Client: The target is a bacterial four helix bundle protein: MNQLEMKRRTKEFAKEIIRLCRKLPNSREGRLIGDQIFRSGTSVAANYRSACRGRSKAEFISKLSIVEEEADETLFWLEVITEMKVLKCEKLDELMRENDEILAIVVASIKTAKRSKDPGPEDPALNSPQRGGVYLRLPME

The starting design is an antibody Fv: VH: QVQLVQSGAEVKKPGASVKVSCKAFGYTLIKYNIHWVRQAPGQGLEWVGWIRFNNGDTRYAQKFQGRVTMTRDTSISTAYMELSRLRSDDTAVYYCARFGGFSPASSKQYWGQGTMVTVSS VL: DIQMTQSPSSVSASVGDRVTIACQASQSIEDDLNWYQQRPGKAPQLLIYKASRLASGVPSRFSGSGSGTDFTLTINSLQPEDFATYYCQQTDDEPYTFGGGTKLEIK

A model of the two together, with the target as the first chain:
Amino acid sequence: MNQLEMKRRTKEFAKEIIRLCRKLPNSREGRLIGDQIFRSGTSVAANYRSACRGRSKAEFISKLSIVEEEADETLFWLEVITEMKVLKCEKLDELMRENDEILAIVVASIKTAKRSKDPGPEDPALNSPQRGGVYLRLPME
Amino acid sequence: QVQLVQSGAEVKKPGASVKVSCKAFGYTLIKYNIHWVRQAPGQGLEWVGWIRFNNGDTRYAQKFQGRVTMTRDTSISTAYMELSRLRSDDTAVYYCARFGGFSPASSKQYWGQGTMVTVSS
Amino acid sequence: DIQMTQSPSSVSASVGDRVTIACQASQSIEDDLNWYQQRPGKAPQLLIYKASRLASGVPSRFSGSGSGTDFTLTINSLQPEDFATYYCQQTDDEPYTFGGGTKLEIK
């Protein structure tokens, strides 16, 4: 998974989060949870894009750690929506699966960057999938 | 080698019920929904509903509400669709499918081979 | 329910021809549209998802376009194995309705 593909995937994830928010009920919990997941879910894409513009290894790792936090928070809200039956929608499971995959990629990218002596995130090699990478042993395999 | 294998063909009389099984091989279903789609002879495809394999939540097309029940047994990776009060216009091939998602990694779909259900007097 | 209207209902074509199939939704479904191929006696197979994205293992002679309400499947340079029935399906809102199908027959 290279940075260009990951930017596209996280952007599609953000769009699908926005589409999910449109389906949430016009109730107190629907609106309040909607506000939280809208912010956290769209922040995954925004912060990944920012990480790709990082000027140092430390900046890249710091930005990716934010992506990890926002993705984990988004997963939390997806779980709450599902468990409390705020919405019963197949899209929730699609989002949770993609969220898990984004998390796995980000964790792998952080590990690679911490071991690398290469310059910064502008080098595609820092984002190359490792054996622990995204699509060889993902849960859906 | 991912595969959904369905139970065999059934012949039923009007008013009876039928229960079709769909067993998954080569992967776990726990994070997926299983969809049911039917096709009457010479006709198009019609969505019946889905079951969330994890917790058993279901959604049915309104046309089938009250007559269809979807269940699953996680210990044997099997989903079921039961259709009651059968009519002759329920004659169809019934498919189970795991639909894909919106990303390349999750876009793959898997379909069972289909189960012919014939309802005749 | 979102109604999906496919046209034409059948088309006759020769190997090597270019064929287009249209699908129209009764309301905007953005890009939540799938295209399927179904051969006689077989389950449907996904060709295109999200209106324009080629499914894994599908030949590049298949392409999809459109958004909103109007969608097109294009098959360039027909091959013998392409003679089948094609269905669109919207996945925007339940029930996930299918078009009526287009049967592609050898001329």

How does it sit on the target?

Consultant: Mostly against helices. With each chain numbered sequentially, VH Phe102 in CDR-H3 lies against target Phe13, Glu16, Glu94, Leu95 and Glu98. CDR-H1 meets target Glu90 and Arg97, while CDR-H2 covers the target loop bearing Lys88 and Cys89. VL adds salt bridges to target Glu12, Glu16, Arg19 and Arg22. All structures and binding effects here come from computation, not measurement.

Client: With that design as the reference, does VH Phe102→Pro impair binding?

Consultant: Yes, predicted binding is severely impaired. The phenyl ring spans target Phe13, Leu95 and the surrounding glutamates, whereas proline only grazes Glu94. A new hydrogen bond from VH Asn33 to target Asp93 apparently cannot make up for so much lost packing.

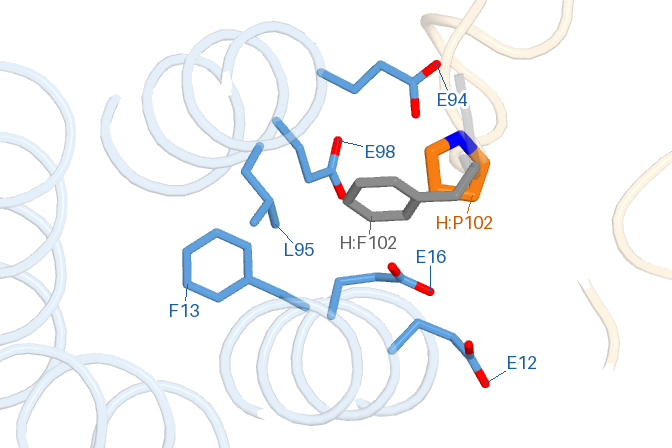
VH Phe102→Pro, with the old side chain gray, the new one orange, and target residues including Phe13, Glu94 and Leu95 blue. Here and below, any dashes link polar atoms that lie close in one sampled model; the discussion ignores those that don't recur across predictions.

Client: Weaker or stronger: the variant with VH Thr28→Asn?

Consultant: Neither, by prediction. This CDR-H1 position makes no lasting contact with either side chain, so exchanging small polar residues probably matters little to the target.

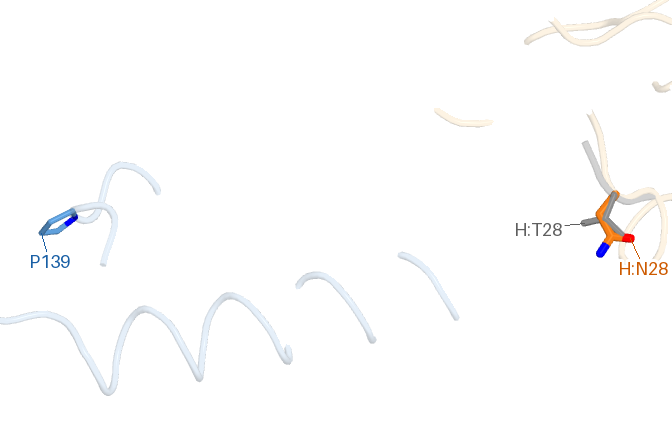
VH Thr28→Asn, shown with target Pro139.

Client: Does VH Phe102→Val leave binding unchanged?

Consultant: No, computed binding goes down. Valine still rests against target Glu16 and Glu98 but loses Phe13, Glu94 and Leu95, and VH Trp50 comes away from target Lys88. Although hydrophobic, valine seems too short to reach the nonpolar part of this patch.

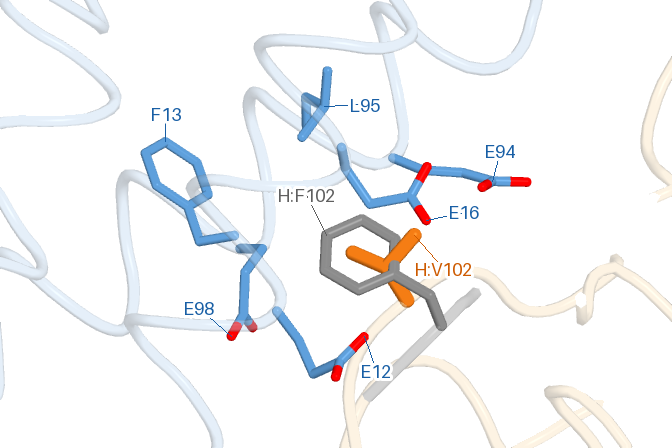
VH Phe102→Val amid target Phe13, Glu16, Leu95 and Glu98.

Client: Does VL Tyr96→Val impair binding?

Consultant: No, it improves predicted binding, and this variant becomes the reference. The CDR-L3 tyrosine lies against target Glu90, while valine has no stable target contact. Elsewhere, VH Arg59 gains a hydrogen bond to the backbone of target Lys88, and VH Phe102 extends its packing to target Glu12. Removing bulk may let the interface settle differently, though the local contacts alone do not explain the gain.

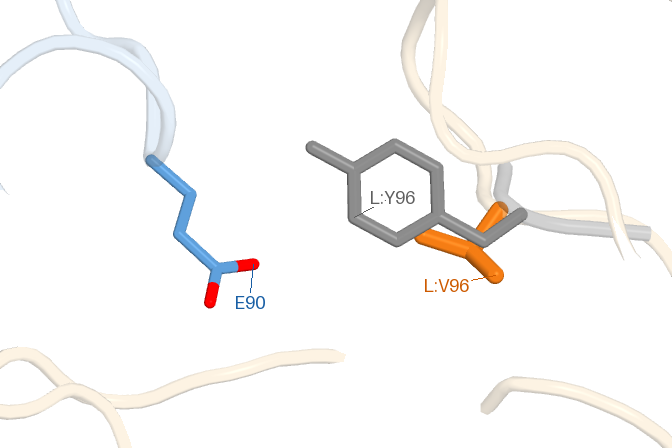
VL Tyr96→Val, shown with target Glu90.

Client: Is the binder weaker or stronger with VH Tyr32→Arg?

Consultant: Weaker, in the model. This CDR-H1 tyrosine leans on target Arg97. Arginine forms a salt bridge with target Glu94 but also puts positive charge beside Arg97, and the bridge from VH Lys31 to target Asp100 disappears. Repulsion and lost packing plausibly outweigh the new pairing.

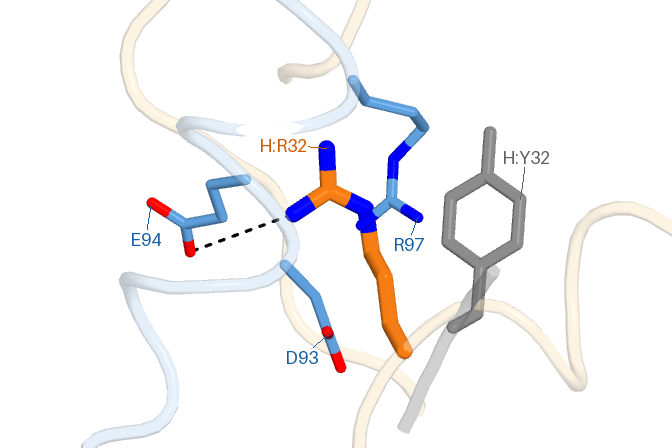
VH Tyr32→Arg with target Asp93, Glu94 and Arg97.

Client: Is binding unchanged by VH Phe102→His?

Consultant: No, it is predicted to fall sharply. Histidine holds none of phenylalanine's contacts, and neighbouring VH Ser103 loses its hydrogen bond to target Glu98. A ring alone appears insufficient: this smaller, more polar one is probably a poor partner for target Phe13 and Leu95.

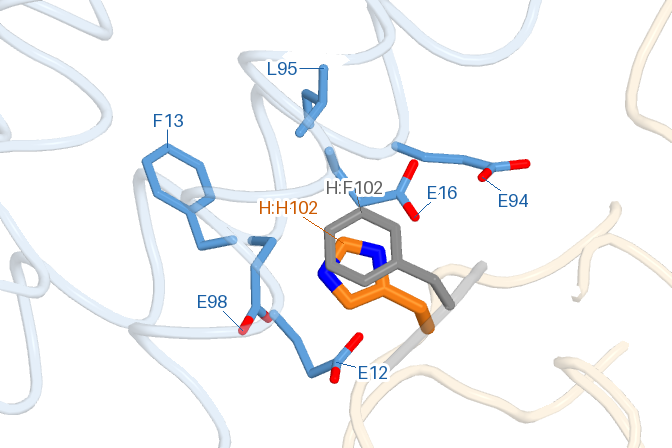
VH Phe102→His, with target residues including Phe13, Glu16 and Leu95.

Client: Does VH Phe102→Leu impair binding?

Consultant: No; modelled binding is left essentially intact, and the reference keeps phenylalanine. Leucine gives up target Glu12, Phe13 and Glu94 but retains Glu16, Glu98 and Leu95, the last of which valine misses. Together, the replacements here suggest a need for a hydrophobic side chain with enough reach, aromatic or not.

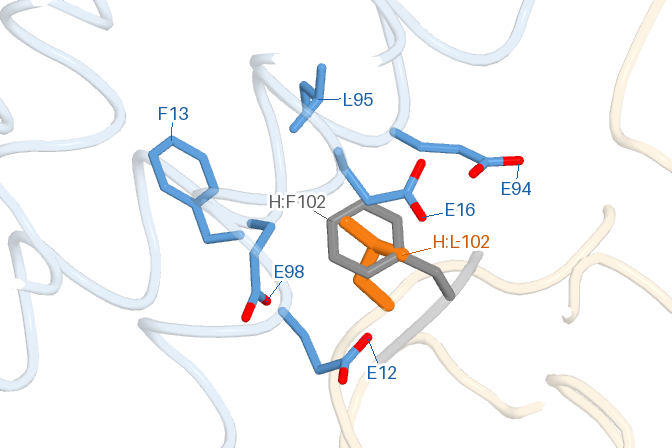
VH Phe102→Leu among target Phe13, Glu16, Leu95 and Glu98.

Client: Weaker or stronger with VL Glu30→Asp?

Consultant: Neither is expected. In CDR-L1, glutamate lies along target Arg19 and pairs with both Arg19 and Arg22. The shorter aspartate keeps only the Arg19 salt bridge, which seems to be enough.

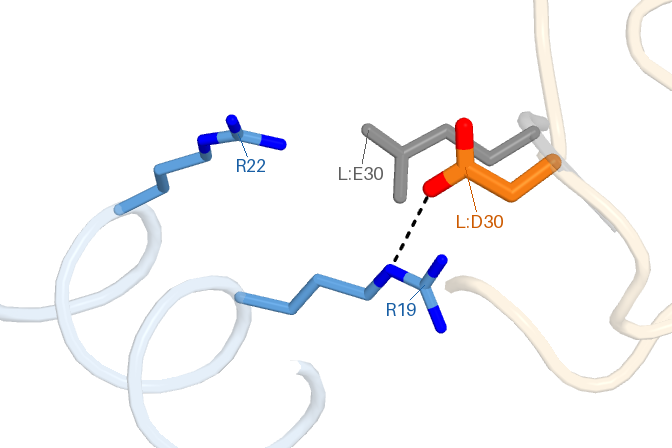
VL Glu30→Asp with target Arg19 and Arg22.

Client: Does VH Ala105→Glu leave binding unchanged?

Consultant: No, predicted binding goes up, and the replacement joins VL Val96 in the reference. Alanine in CDR-H3 only brushes target Arg9 and Glu101. Glutamate packs against target Met1 and Arg9 and forms salt bridges with Arg8 and Arg9, while VH Pro104 comes to rest on Arg8. The likely benefit is a long acidic side chain meeting a basic stretch of helix.

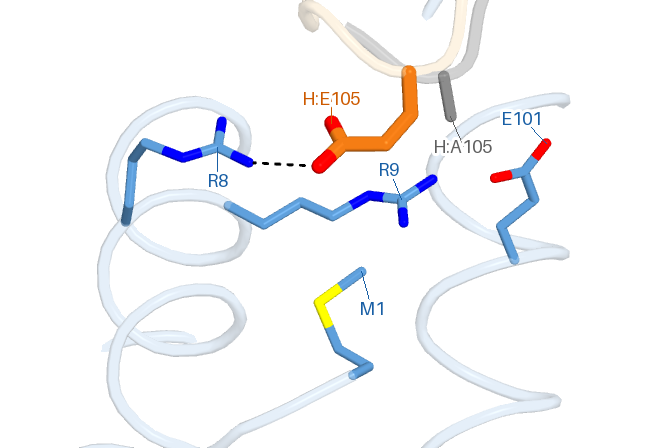
VH Ala105→Glu with target Met1, Arg8, Arg9 and Glu101.

Client: Does VH Ser103→Lys impair binding?

Consultant: Yes, the computed loss is large. This CDR-H3 serine makes a hydrogen bond to target Glu98. Lysine forms salt bridges with target Glu98 and Glu101, but sits near the positive Arg9. VH Glu105 also ends up near the like charge of target Glu101, and VH Trp50 loses its hold on target Lys88 and Cys89. Fitting a long cation among these mixed charges may disturb the wider interface.

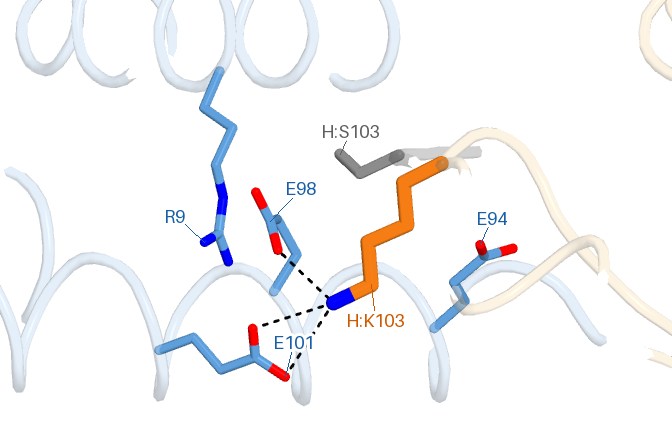
VH Ser103→Lys with target Arg9, Glu94, Glu98 and Glu101.

Client: Weaker or stronger: the binder with VH Arg59→Glu?

Consultant: Neither, according to the prediction. The CDR-H2 arginine donates a hydrogen bond to the backbone of target Lys88, a residue that glutamate hardly reaches. With even a charge reversal tolerated, that bond looks dispensable.

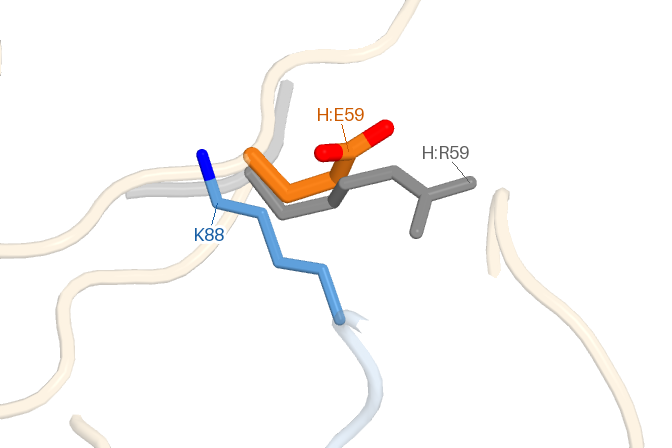
VH Arg59→Glu, shown with target Lys88.

Client: Does binding stay the same with VH Gly101→Pro?

Consultant: No, modelled binding drops steeply. Both residues merely skim target Glu94, so direct contact does not explain it. Along CDR-H3, however, packing is lost between VH Phe102 and target Glu12, VH Pro104 and target Arg8, and VH Glu105 and target Arg9. Glycine may permit a loop shape that proline's constrained backbone cannot adopt.

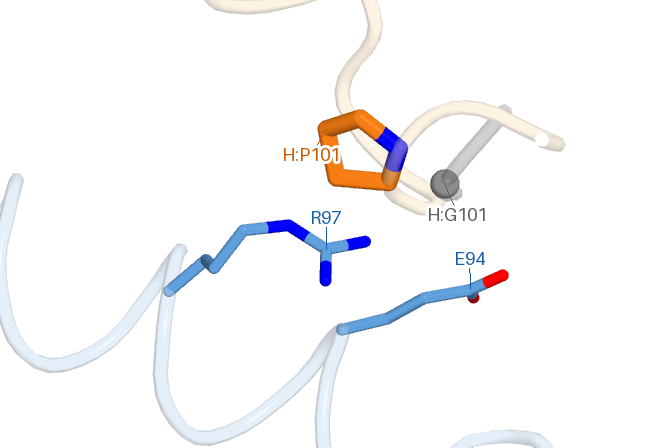
VH Gly101→Pro with target Glu94 and Arg97.

Client: Is binding impaired by VH His35→Asp?

Consultant: No; it is predicted to stay about level. The histidine, in CDR-H1, touches target Glu90 and hydrogen bonds to it, whereas aspartate places a like charge nearby. That sounds costly, but VH Asn33 gains a hydrogen bond to Glu90 and VH Trp50 packs against it, which may compensate. The reference keeps histidine.

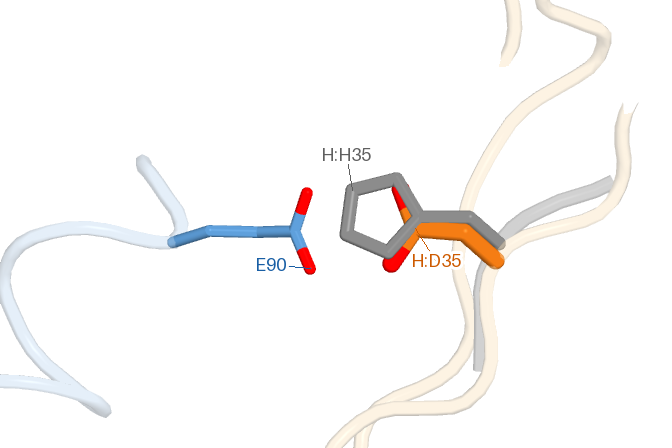
VH His35→Asp, shown with target Glu90.

Client: Does VH Glu105→Asp make the binder weaker or stronger?

Consultant: Weaker, as computed. Aspartate keeps the salt bridge to target Arg9 but loses the one to Arg8, along with the packing on Met1 and Arg9. VH Pro104 also leaves target Arg8. Since the charge is the same, glutamate's extra methylene probably supplies the necessary reach.

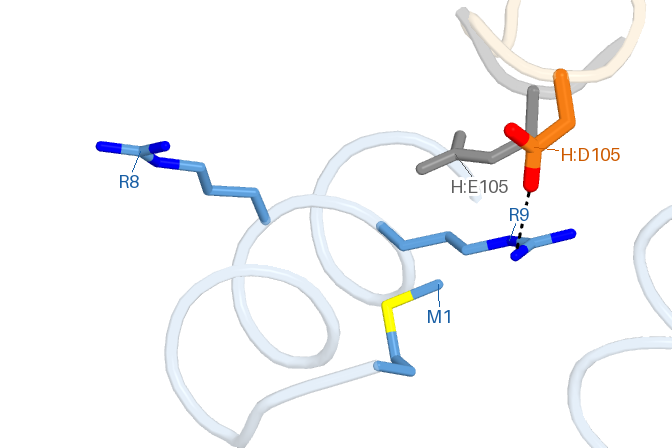
VH Glu105→Asp with target Met1, Arg8 and Arg9.

Client: Does VH Asn54→Arg leave binding unchanged?

Consultant: No, predicted binding rises, making this variant the reference. The CDR-H2 asparagine has no persistent target contact, arginine only just reaches target Met96, and VH Ser103 loses its hydrogen bond to target Glu98. These contacts do not account for the gain. Longer-range attraction to acidic target residues such as Asp93 is possible, but conjectural.

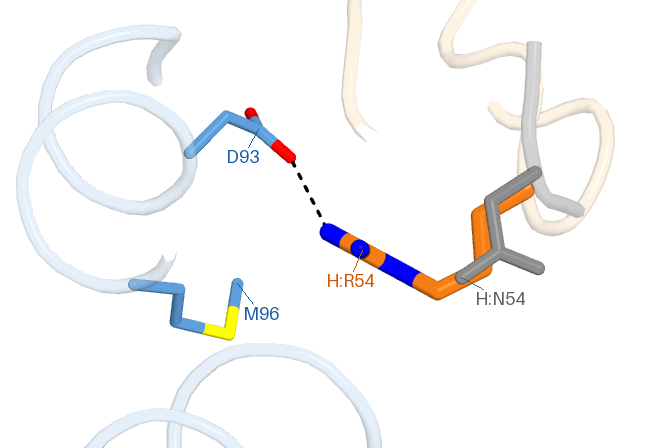
VH Asn54→Arg with target Asp93 and Met96.

Client: Which design is best overall?

Consultant: The one combining VL Tyr96→Val, VH Ala105→Glu and VH Asn54→Arg. It is predicted to bind far better than the starting design, and its interface is modelled with confidence. Its sequence is: VH: QVQLVQSGAEVKKPGASVKVSCKAFGYTLIKYNIHWVRQAPGQGLEWVGWIRFRNGDTRYAQKFQGRVTMTRDTSISTAYMELSRLRSDDTAVYYCARFGGFSPESSKQYWGQGTMVTVSS VL: DIQMTQSPSSVSASVGDRVTIACQASQSIEDDLNWYQQRPGKAPQLLIYKASRLASGVPSRFSGSGSGTDFTLTINSLQPEDFATYYCQQTDDEPVTFGGGTKLEIK

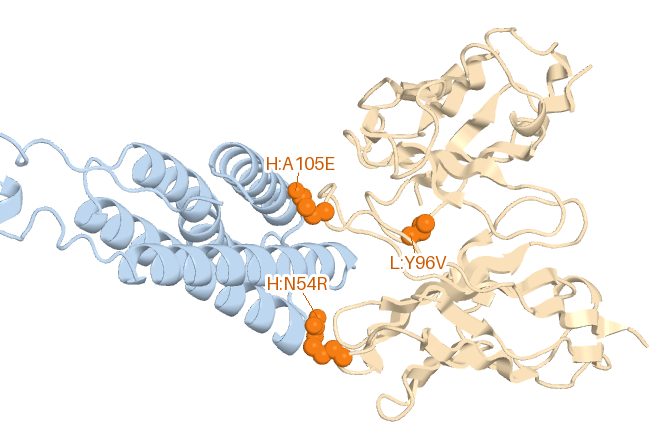
The whole final complex, with the target pale blue, the binder pale orange, and side chains that differ from the start as orange spheres.

Client: What does this target want from a binder?

Consultant: The predictions favor a CDR-H3 with a sizeable hydrophobic residue, phenylalanine or leucine, at VH 102 against target Leu95, and glutamate at VH 105 reaching target Arg8 and Arg9. Around these, they prefer flexible glycine at VH 101 and small serine at VH 103. Outside that loop, they favor tyrosine at VH 32 against target Arg97 and, for less clear reasons, valine at VL 96 and arginine at VH 54. VH 28, 35 and 59 and VL 30 tolerate the replacements tried.

They argue against proline at VH 101 or 102, a short or polar side chain at VH 102, a shortened acid at VH 105, and positive charge at VH 32 or 103, where a new salt bridge comes with a target arginine close by.